Editing an antibody against a BrnT family toxin

The starting design was an antibody Fv, a pair of heavy and light variable domains, set against a BrnT family toxin from Alphaproteobacteria. All structures and changes in binding described here were computed, and none was checked by experiment.

Target: MGETDDFEWDDDKDAANRAKHGLPLRLGEFIFDGRLRLEPSFPRMVSGEPRYVAMADLAGRVILCVYVWRGRRGRLISVRRAHRSERRVFAQAIEGS

Starting design: VH: QVQLKESGPGLVAPSQSLSITCTVSGFSLTDYNVHWVRQPPGKGLEWLGIIDYAGYKQYDSALMSRLSISKDNSKSQVFLKMNSLQSTDTAMYYCASADVALGVQMGYWGQGTLVTVSA VL: DVLMTQTPLSLPVSLGDQASISCRSSQILPQQFGNTHLEWYLQKPGQSPKLLIYKASNRYSGVPDRFSGSGSGTDFTLKISGVEAEDLGVYYCFQTMHPPLTFGGGTQLEIK

Here is the predicted structure of the unmutated complex.
Amino acid sequence: MGETDDFEWDDDKDAANRAKHGLPLRLGEFIFDGRLRLEPSFPRMVSGEPRYVAMADLAGRVILCVYVWRGRRGRLISVRRAHRSERRVFAQAIEGS
Amino acid sequence: QVQLKESGPGLVAPSQSLSITCTVSGFSLTDYNVHWVRQPPGKGLEWLGIIDYAGYKQYDSALMSRLSISKDNSKSQVFLKMNSLQSTDTAMYYCASADVALGVQMGYWGQGTLVTVSA
Amino acid sequence: DVLMTQTPLSLPVSLGDQASISCRSSQILPQQFGNTHLEWYLQKPGQSPKLLIYKASNRYSGVPDRFSGSGSGTDFTLKISGVEAEDLGVYYCFQTMHPPLTFGGGTQLEIK
Repeated sequence: MGETDDFEWDDDKDAANRAKHGLPLRLGEFIFDGRLRLEPSFPRMVSGEPRYVAMADLAGRVILCVYVWRGRRGRLISVRRAHRSERRVFAQAIEGS
Repeated sequence: QVQLKESGPGLVAPSQSLSITCTVSGFSLTDYNVHWVRQPPGKGLEWLGIIDYAGYKQYDSALMSRLSISKDNSKSQVFLKMNSLQSTDTAMYYCASADVALGVQMGYWGQGTLVTVSA
Repeated sequence: DVLMTQTPLSLPVSLGDQASISCRSSQILPQQFGNTHLEWYLQKPGQSPKLLIYKASNRYSGVPDRFSGSGSGTDFTLKISGVEAEDLGVYYCFQTMHPPLTFGGGTQLEIK
């Protein structure tokens, strides 16, 4: 189990995320470092637990994470590059501001 | 300009089904989430459900066995269906949409459509 | 489900008064990262609801600065400084963190 003050993750899931998406789960904490971020949908129920989605521009790439709450910490479940439709939604939100 | 307008049957007999259409303009349903909310006469607001930009749906837990929400992105229409109507389903029905740039849920609201369930 | 309890149920005021409306959630609404997904709505007589406050404290576009929201955890407050006639109606809080999403029972702001 990896953790920081505000985030945590399962080491096996981190290894799977690196294998599937080429990204460490901990990258997701940078979405929440004060930069502009978008939460484009409401929480989705998965196995009786609400899962949250956030995305932000990290060094010129739109990165998306899925997370759940564990007390005050966000538990990172998945981190990946945003798909084309998600990048379009993000770009429109920035232009609307 | 973002606009939403509900269109429903007005009067419905008990045990029948309700169908309401929300027609939207000024945005694409692939970019916005749409909620349904109702208000019985003289009472408070009740959230019924959502269909998000990607087509994912969630309903109020007490009503989920009777509710269905769907949409047609190309026609800019969102549909609410409710089965087995009773007099307690008499209410003003609203659709409302999210401004995703600000993280709000219901920044734009339709005028509402009254549905009366009467024997 | 998260229960949202508003007090008072009815709030009579004179024009120009300060008004304060309370909303309490049955569960903590997480506030990490500067966001609490709690919203306030006003429904004027004969009208659709309109959004006033989002993320507990941010005024929505076009909302006068006499409206302010505050609070965290389970306790939230909407304040109106210098109540005007156009502010009369029913105020609702709304939580968006835990499906199903839920409204409070409403607070009617009315003239004494």

Residues are numbered sequentially along each chain, and antibody residues are labelled heavy or light. The heavy chain gathered around the target's loop at Pro40, Ser41 and Phe42, and formed salt bridges to target Arg44 and Arg88. The light chain covered a largely aromatic patch of target Phe7, Phe32, Tyr52 and Trp69. Each candidate was built from the baseline, the best design up to that point, and compared with it.

The first candidate was heavy Y56E + light N35E + light P99Y. Heavy Tyr56 had rested against target Phe42 and Arg44, light Asn35 had grazed target Arg37 and Glu39, and light Pro99 had sat against target Pro43 and Met45. Predicted binding was far weaker. No reliable placement on the target emerged, and the three edits could not be judged separately.

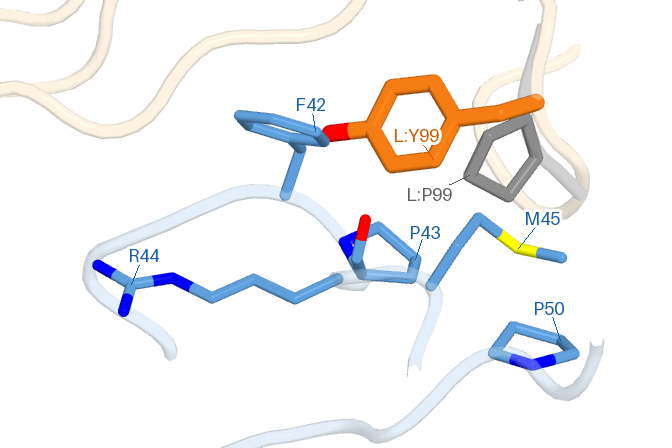
Light P99Y, laid onto the earlier pose, near target Phe42, Pro43 and Met45, with the old side chain gray, the new one orange and the target blue. Throughout, dashed lines are the polar contacts of just the one model drawn; the text counts only contacts that most of the models share.

Light P99L changed only the proline beside target Pro43 and Met45. It ranked far worse, and its position on the target was uncertain. Leucine preserved the hydrophobic character, so its extra reach or the loss of proline's backbone constraint may have been responsible.

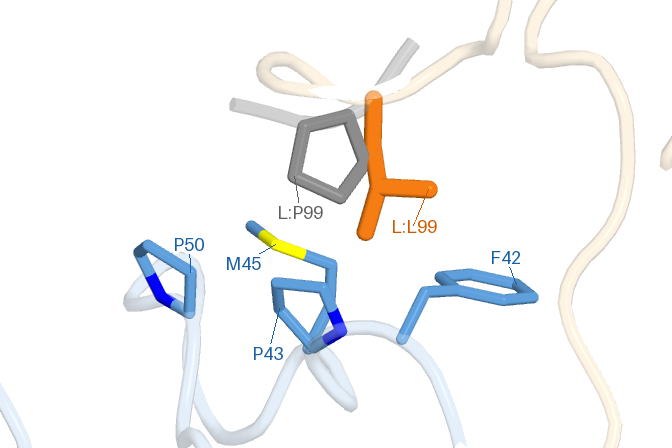
Light P99L beside target Phe42, Pro43 and Met45.

Light P99F put an aromatic ring at the same contact with target Pro43 and Met45. The predicted effect was strongly negative, again without a dependable structure. In this baseline, the site seemed to accommodate larger side chains poorly.

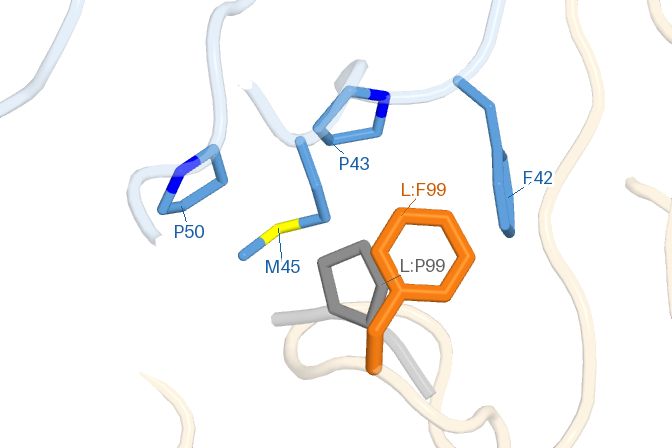
Light P99F with target Pro43, Met45 and Pro50.

Next came heavy D52I + light F33I. Heavy Asp52 had a hydrogen bond to target Ser41 and a salt bridge to target Arg44. Light Phe33 lay among target Asp6, Phe7, Phe32 and Trp69, its backbone bonded to target Arg37. The candidate ranked far worse and could not be placed with confidence. Isoleucine can supply neither a charge nor a flat ring, and either loss might have mattered.

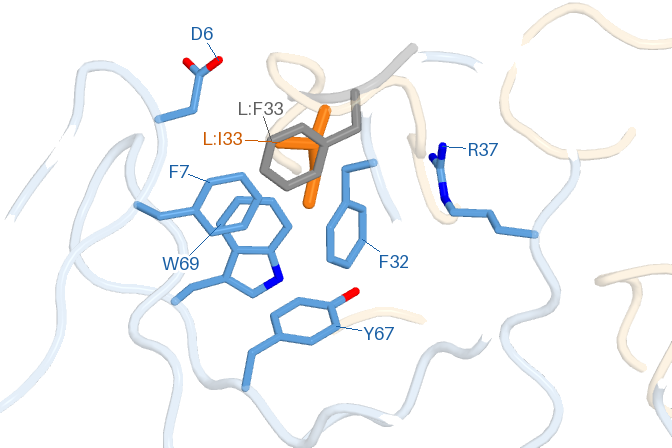
Light F33I among target Asp6, Phe7, Phe32 and Trp69.

Heavy N33I + D52L + A54P replaced Asn33, which hydrogen-bonded to the backbone of target Pro40, along with Asp52, the partner of target Ser41 and Arg44. Heavy Ala54 had no lasting contact. Predicted binding was much weaker, with no trustworthy arrangement of the complex. Removing polar partners for the target loop was a plausible cause, though the new proline could also have distorted the antibody's own loop.

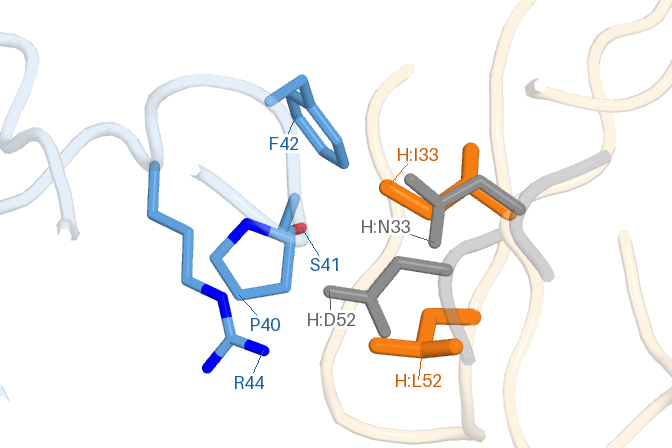
Heavy D52L and N33I, laid onto the earlier pose, near target Pro40, Ser41 and Arg44.

In heavy Q58N + light H37R, the outgoing glutamine had leaned on target Phe42, while the histidine had only brushed target Glu39. This candidate ranked better and became the baseline. Heavy Asn58 stayed against Phe42. Light Arg37 formed a salt bridge with Glu39, hydrogen-bonded to the backbone of target Ser41 and touched target Tyr52. Those additions may have outweighed losses elsewhere, including heavy Asp52's bond to Ser41, but neither edit was tested alone.

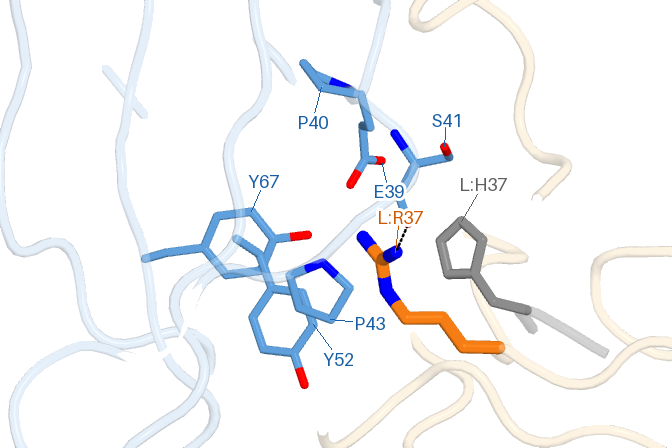
Light H37R with target Glu39, Ser41 and Tyr52.

Light F33L + R37L + T96D altered the ring in the aromatic patch, the arginine paired with target Glu39, and a threonine at the fringe of target Pro43. The predicted effect was heavily negative, and no convincing complex formed. Lost ring contacts, a nonpolar group facing Glu39 and a new charge near proline were all possible explanations.

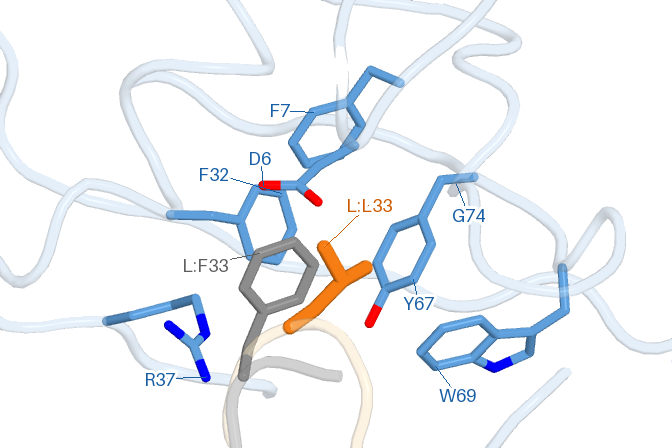
Light F33L near target Phe7, Phe32 and Trp69.

Heavy Q105H replaced a glutamine that lay against target Ser41 and hydrogen-bonded to its backbone. Predicted binding was stronger, and the edit was carried forward. The histidine itself made no persistent target contact, but heavy Asp52 regained its bond to Ser41 and settled against target Phe42. Since other contacts disappeared, the benefit may have come indirectly, through a different seating of the loop.

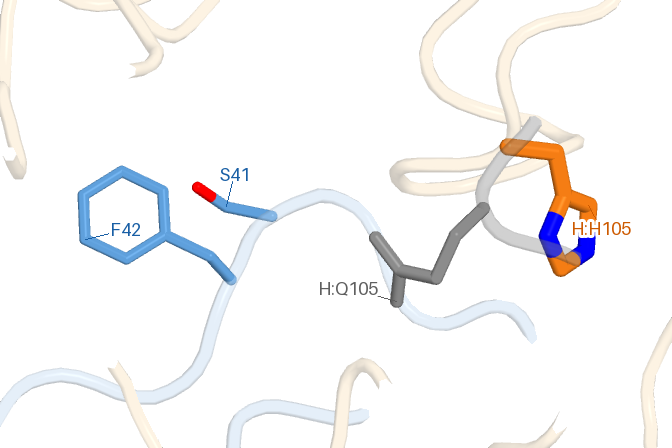
Heavy Q105H beside target Ser41 and Phe42.

Heavy D31Y + D52T exchanged two aspartates. Asp31 had paired with target Arg88 and touched Val89, while Asp52 had engaged target Ser41 and Phe42. The pair ranked worse. Heavy Tyr31 met Val89 and target Gln92 but gave up the salt bridge, and heavy Thr52 held Phe42 without the Ser41 bond. The added surface contact apparently did not repay the lost polar interactions.

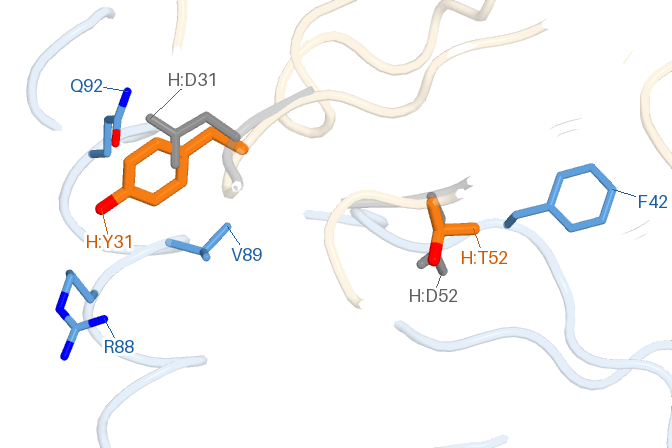
Heavy D31Y and D52T near target Phe42, Arg88, Val89 and Gln92, with the old binder laid onto the new pose.

Heavy I50A + light N35E + light R37Q followed. Heavy Ile50 had touched target Phe42, and light Asn35 and Arg37 had both engaged target Glu39, by a hydrogen bond and a salt bridge respectively. The predicted effect was positive, and all three edits joined the baseline. Heavy Ala50 still reached Phe42, and light Gln37 hydrogen-bonded to Glu39. Light Glu35 formed a salt bridge with target Arg37, despite sitting near Glu39's like charge. That bridge may have helped, though its share was unknown. A positive charge at light 37 was evidently dispensable in this combination.

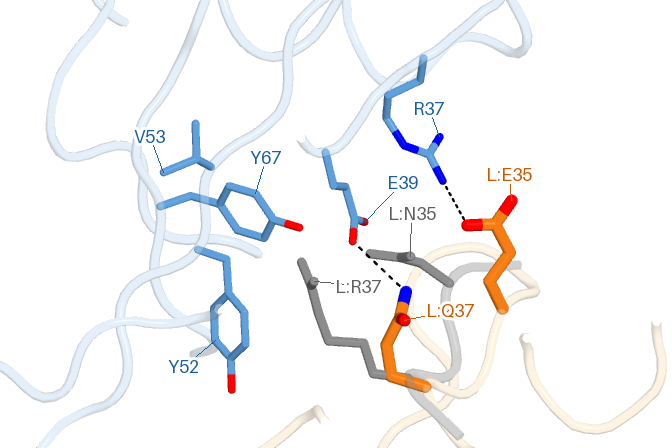
Light R37Q and N35E near target Arg37, Glu39 and Tyr52.

The next candidate was heavy Y32S + light Q32W + light P99A. Heavy Tyr32 had contacted target Val89 and Gln92, light Gln32 had hydrogen-bonded to target Tyr67 and Trp69, and light Pro99 still met target Pro43 and Met45. It ranked better and took over as the baseline. Light Trp32 spread across target Phe7, Tyr67, Trp69 and Gly74 while keeping a bond to Tyr67. Heavy Ser32 lost steady contact, light Ala99 retained Met45, and light Gln37 let go of target Glu39. Tryptophan's broad ring was a likely contributor, and proline proved replaceable here by something small.

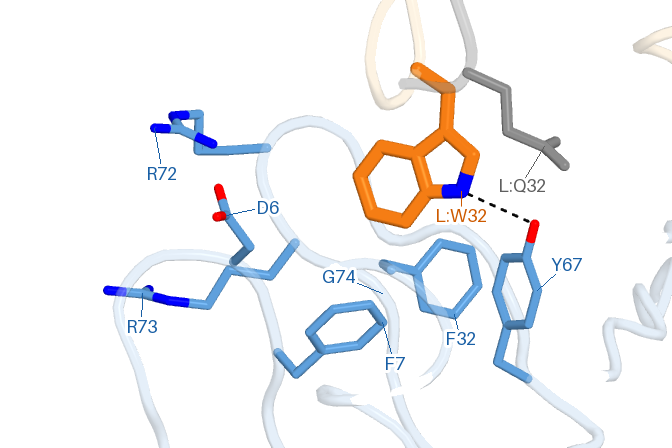
Light Q32W among target Phe7, Tyr67 and Gly74.

Light F33V + A99Y changed the ring lying against target Asp6, Phe7 and Phe32, and the alanine touching target Met45. Predicted binding was weaker. Light Val33 reached only Phe32, while light Tyr99 kept Met45 without finding new partners. Reduced coverage of the aromatic patch probably cost something. A large residue at light 99 could be placed this time, so its fit seemed to depend on the surroundings.

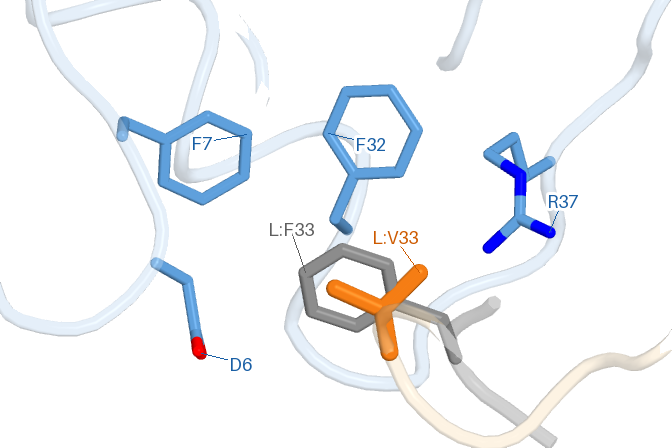
Light F33V with target Asp6, Phe7 and Phe32.

Heavy A50L enlarged the alanine next to target Phe42. It ranked far worse, leaving the binding arrangement unresolved. Isoleucine had occupied this position in earlier baselines, so size alone was an incomplete explanation. Leucine's different branching may have fitted badly, or the intervening edits may have left less room.

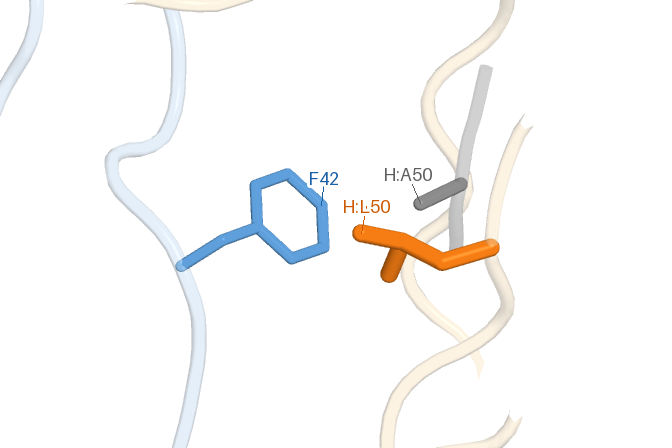
Heavy A50L next to target Phe42.

Heavy Y56E + light E35Q + light L101S replaced residues that met target Arg44, Arg37 and Pro43, respectively. The predicted effect was sharply negative. Heavy Glu56 touched Arg44 without forming a salt bridge, light Gln35 only skimmed Arg37, and light Ser101 lost hold of Pro43. Light Trp32's bond to target Tyr67 also vanished. The losses probably added up, and placing an acid beside an arginine did not guarantee an ion pair.

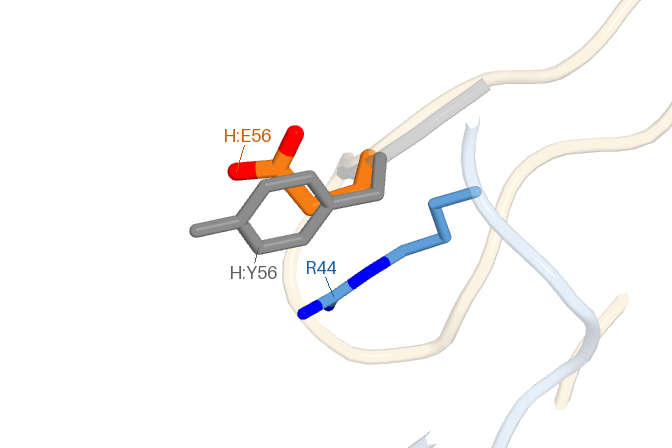
Heavy Y56E beside target Arg44.

In heavy N58Y + light E35D + light M97L, the asparagine had touched target Phe42 and bonded to the backbone of target Pro43. The glutamate had paired with target Arg37, and the methionine had lain against target Tyr52 and Trp69, with a backbone bond to Tyr52. Predicted binding was far weaker. Light Asp35 preserved the salt bridge, but heavy Tyr58 traded the Pro43 bond for contact with target Arg44, and light Leu97 made only glancing contacts. The lost backbone bonds and methionine's longer reach were the likelier explanations.

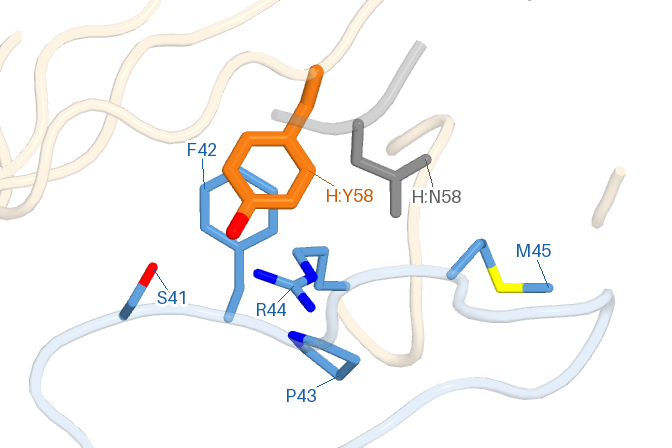
Heavy N58Y near target Phe42, Pro43 and Arg44.

Light W32G removed the side chain spanning target Phe7, Tyr67, Trp69 and Gly74. It ranked worse. Glycine scarcely reached Trp69, and light Phe33 gained contact with that residue while losing target Asp6. As a lone edit, this supported a real contribution from the tryptophan in the model, although glycine's flexibility may also have counted.

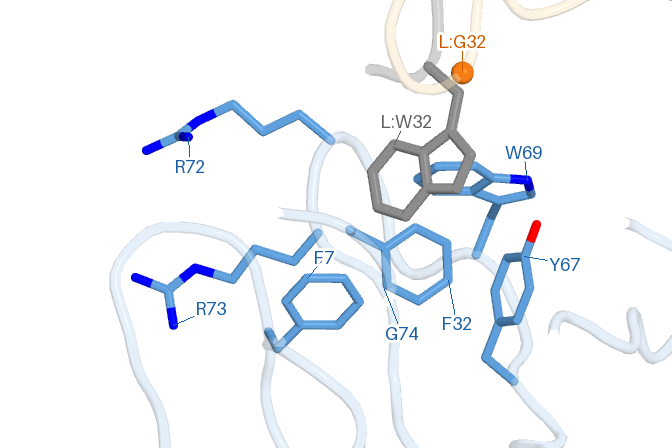
Light W32G with target Phe7, Tyr67, Trp69 and Gly74.

The best design overall carried heavy Y32S + I50A + Q58N + Q105H and light Q32W + N35E + H37Q + P99A. It ranked far better than the start, and its interface was predicted with confidence.

Final design: VH: QVQLKESGPGLVAPSQSLSITCTVSGFSLTDSNVHWVRQPPGKGLEWLGAIDYAGYKNYDSALMSRLSISKDNSKSQVFLKMNSLQSTDTAMYYCASADVALGVHMGYWGQGTLVTVSA VL: DVLMTQTPLSLPVSLGDQASISCRSSQILPQWFGETQLEWYLQKPGQSPKLLIYKASNRYSGVPDRFSGSGSGTDFTLKISGVEAEDLGVYYCFQTMHAPLTFGGGTQLEIK

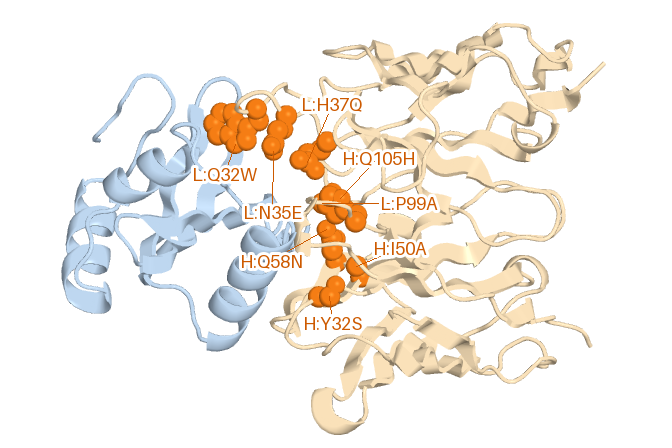
The whole final complex, with the target pale blue, the binder pale orange and side chains that differ from the start as orange spheres.

Taken together, the predictions favored broad rings on the target's aromatic patch: tryptophan at light 32 and phenylalanine at light 33, with methionine at light 97 reaching target Tyr52 and Trp69. Along the target's Pro40 to Arg44 loop, they favored compact hydrogen-bonding residues, namely heavy Asn33, Asp52 and Asn58, with heavy Tyr56 against Arg44 and light Leu101 against Pro43. Histidine was preferred to glutamine at heavy 105, and ended up beside target Phe42. Acids at heavy 31, heavy 52 and light 35 matched target Arg88, Arg44 and Arg37.

The modelled results argued against leucine at heavy 50 and large residues at light 99, where alanine served in both cases. They also discouraged shrinking the light-chain rings or stripping the polar partners from the target loop. Many of these preferences rested on combined edits, and the firmest single-edit evidence concerned heavy 50 and 105 and light 32 and 99.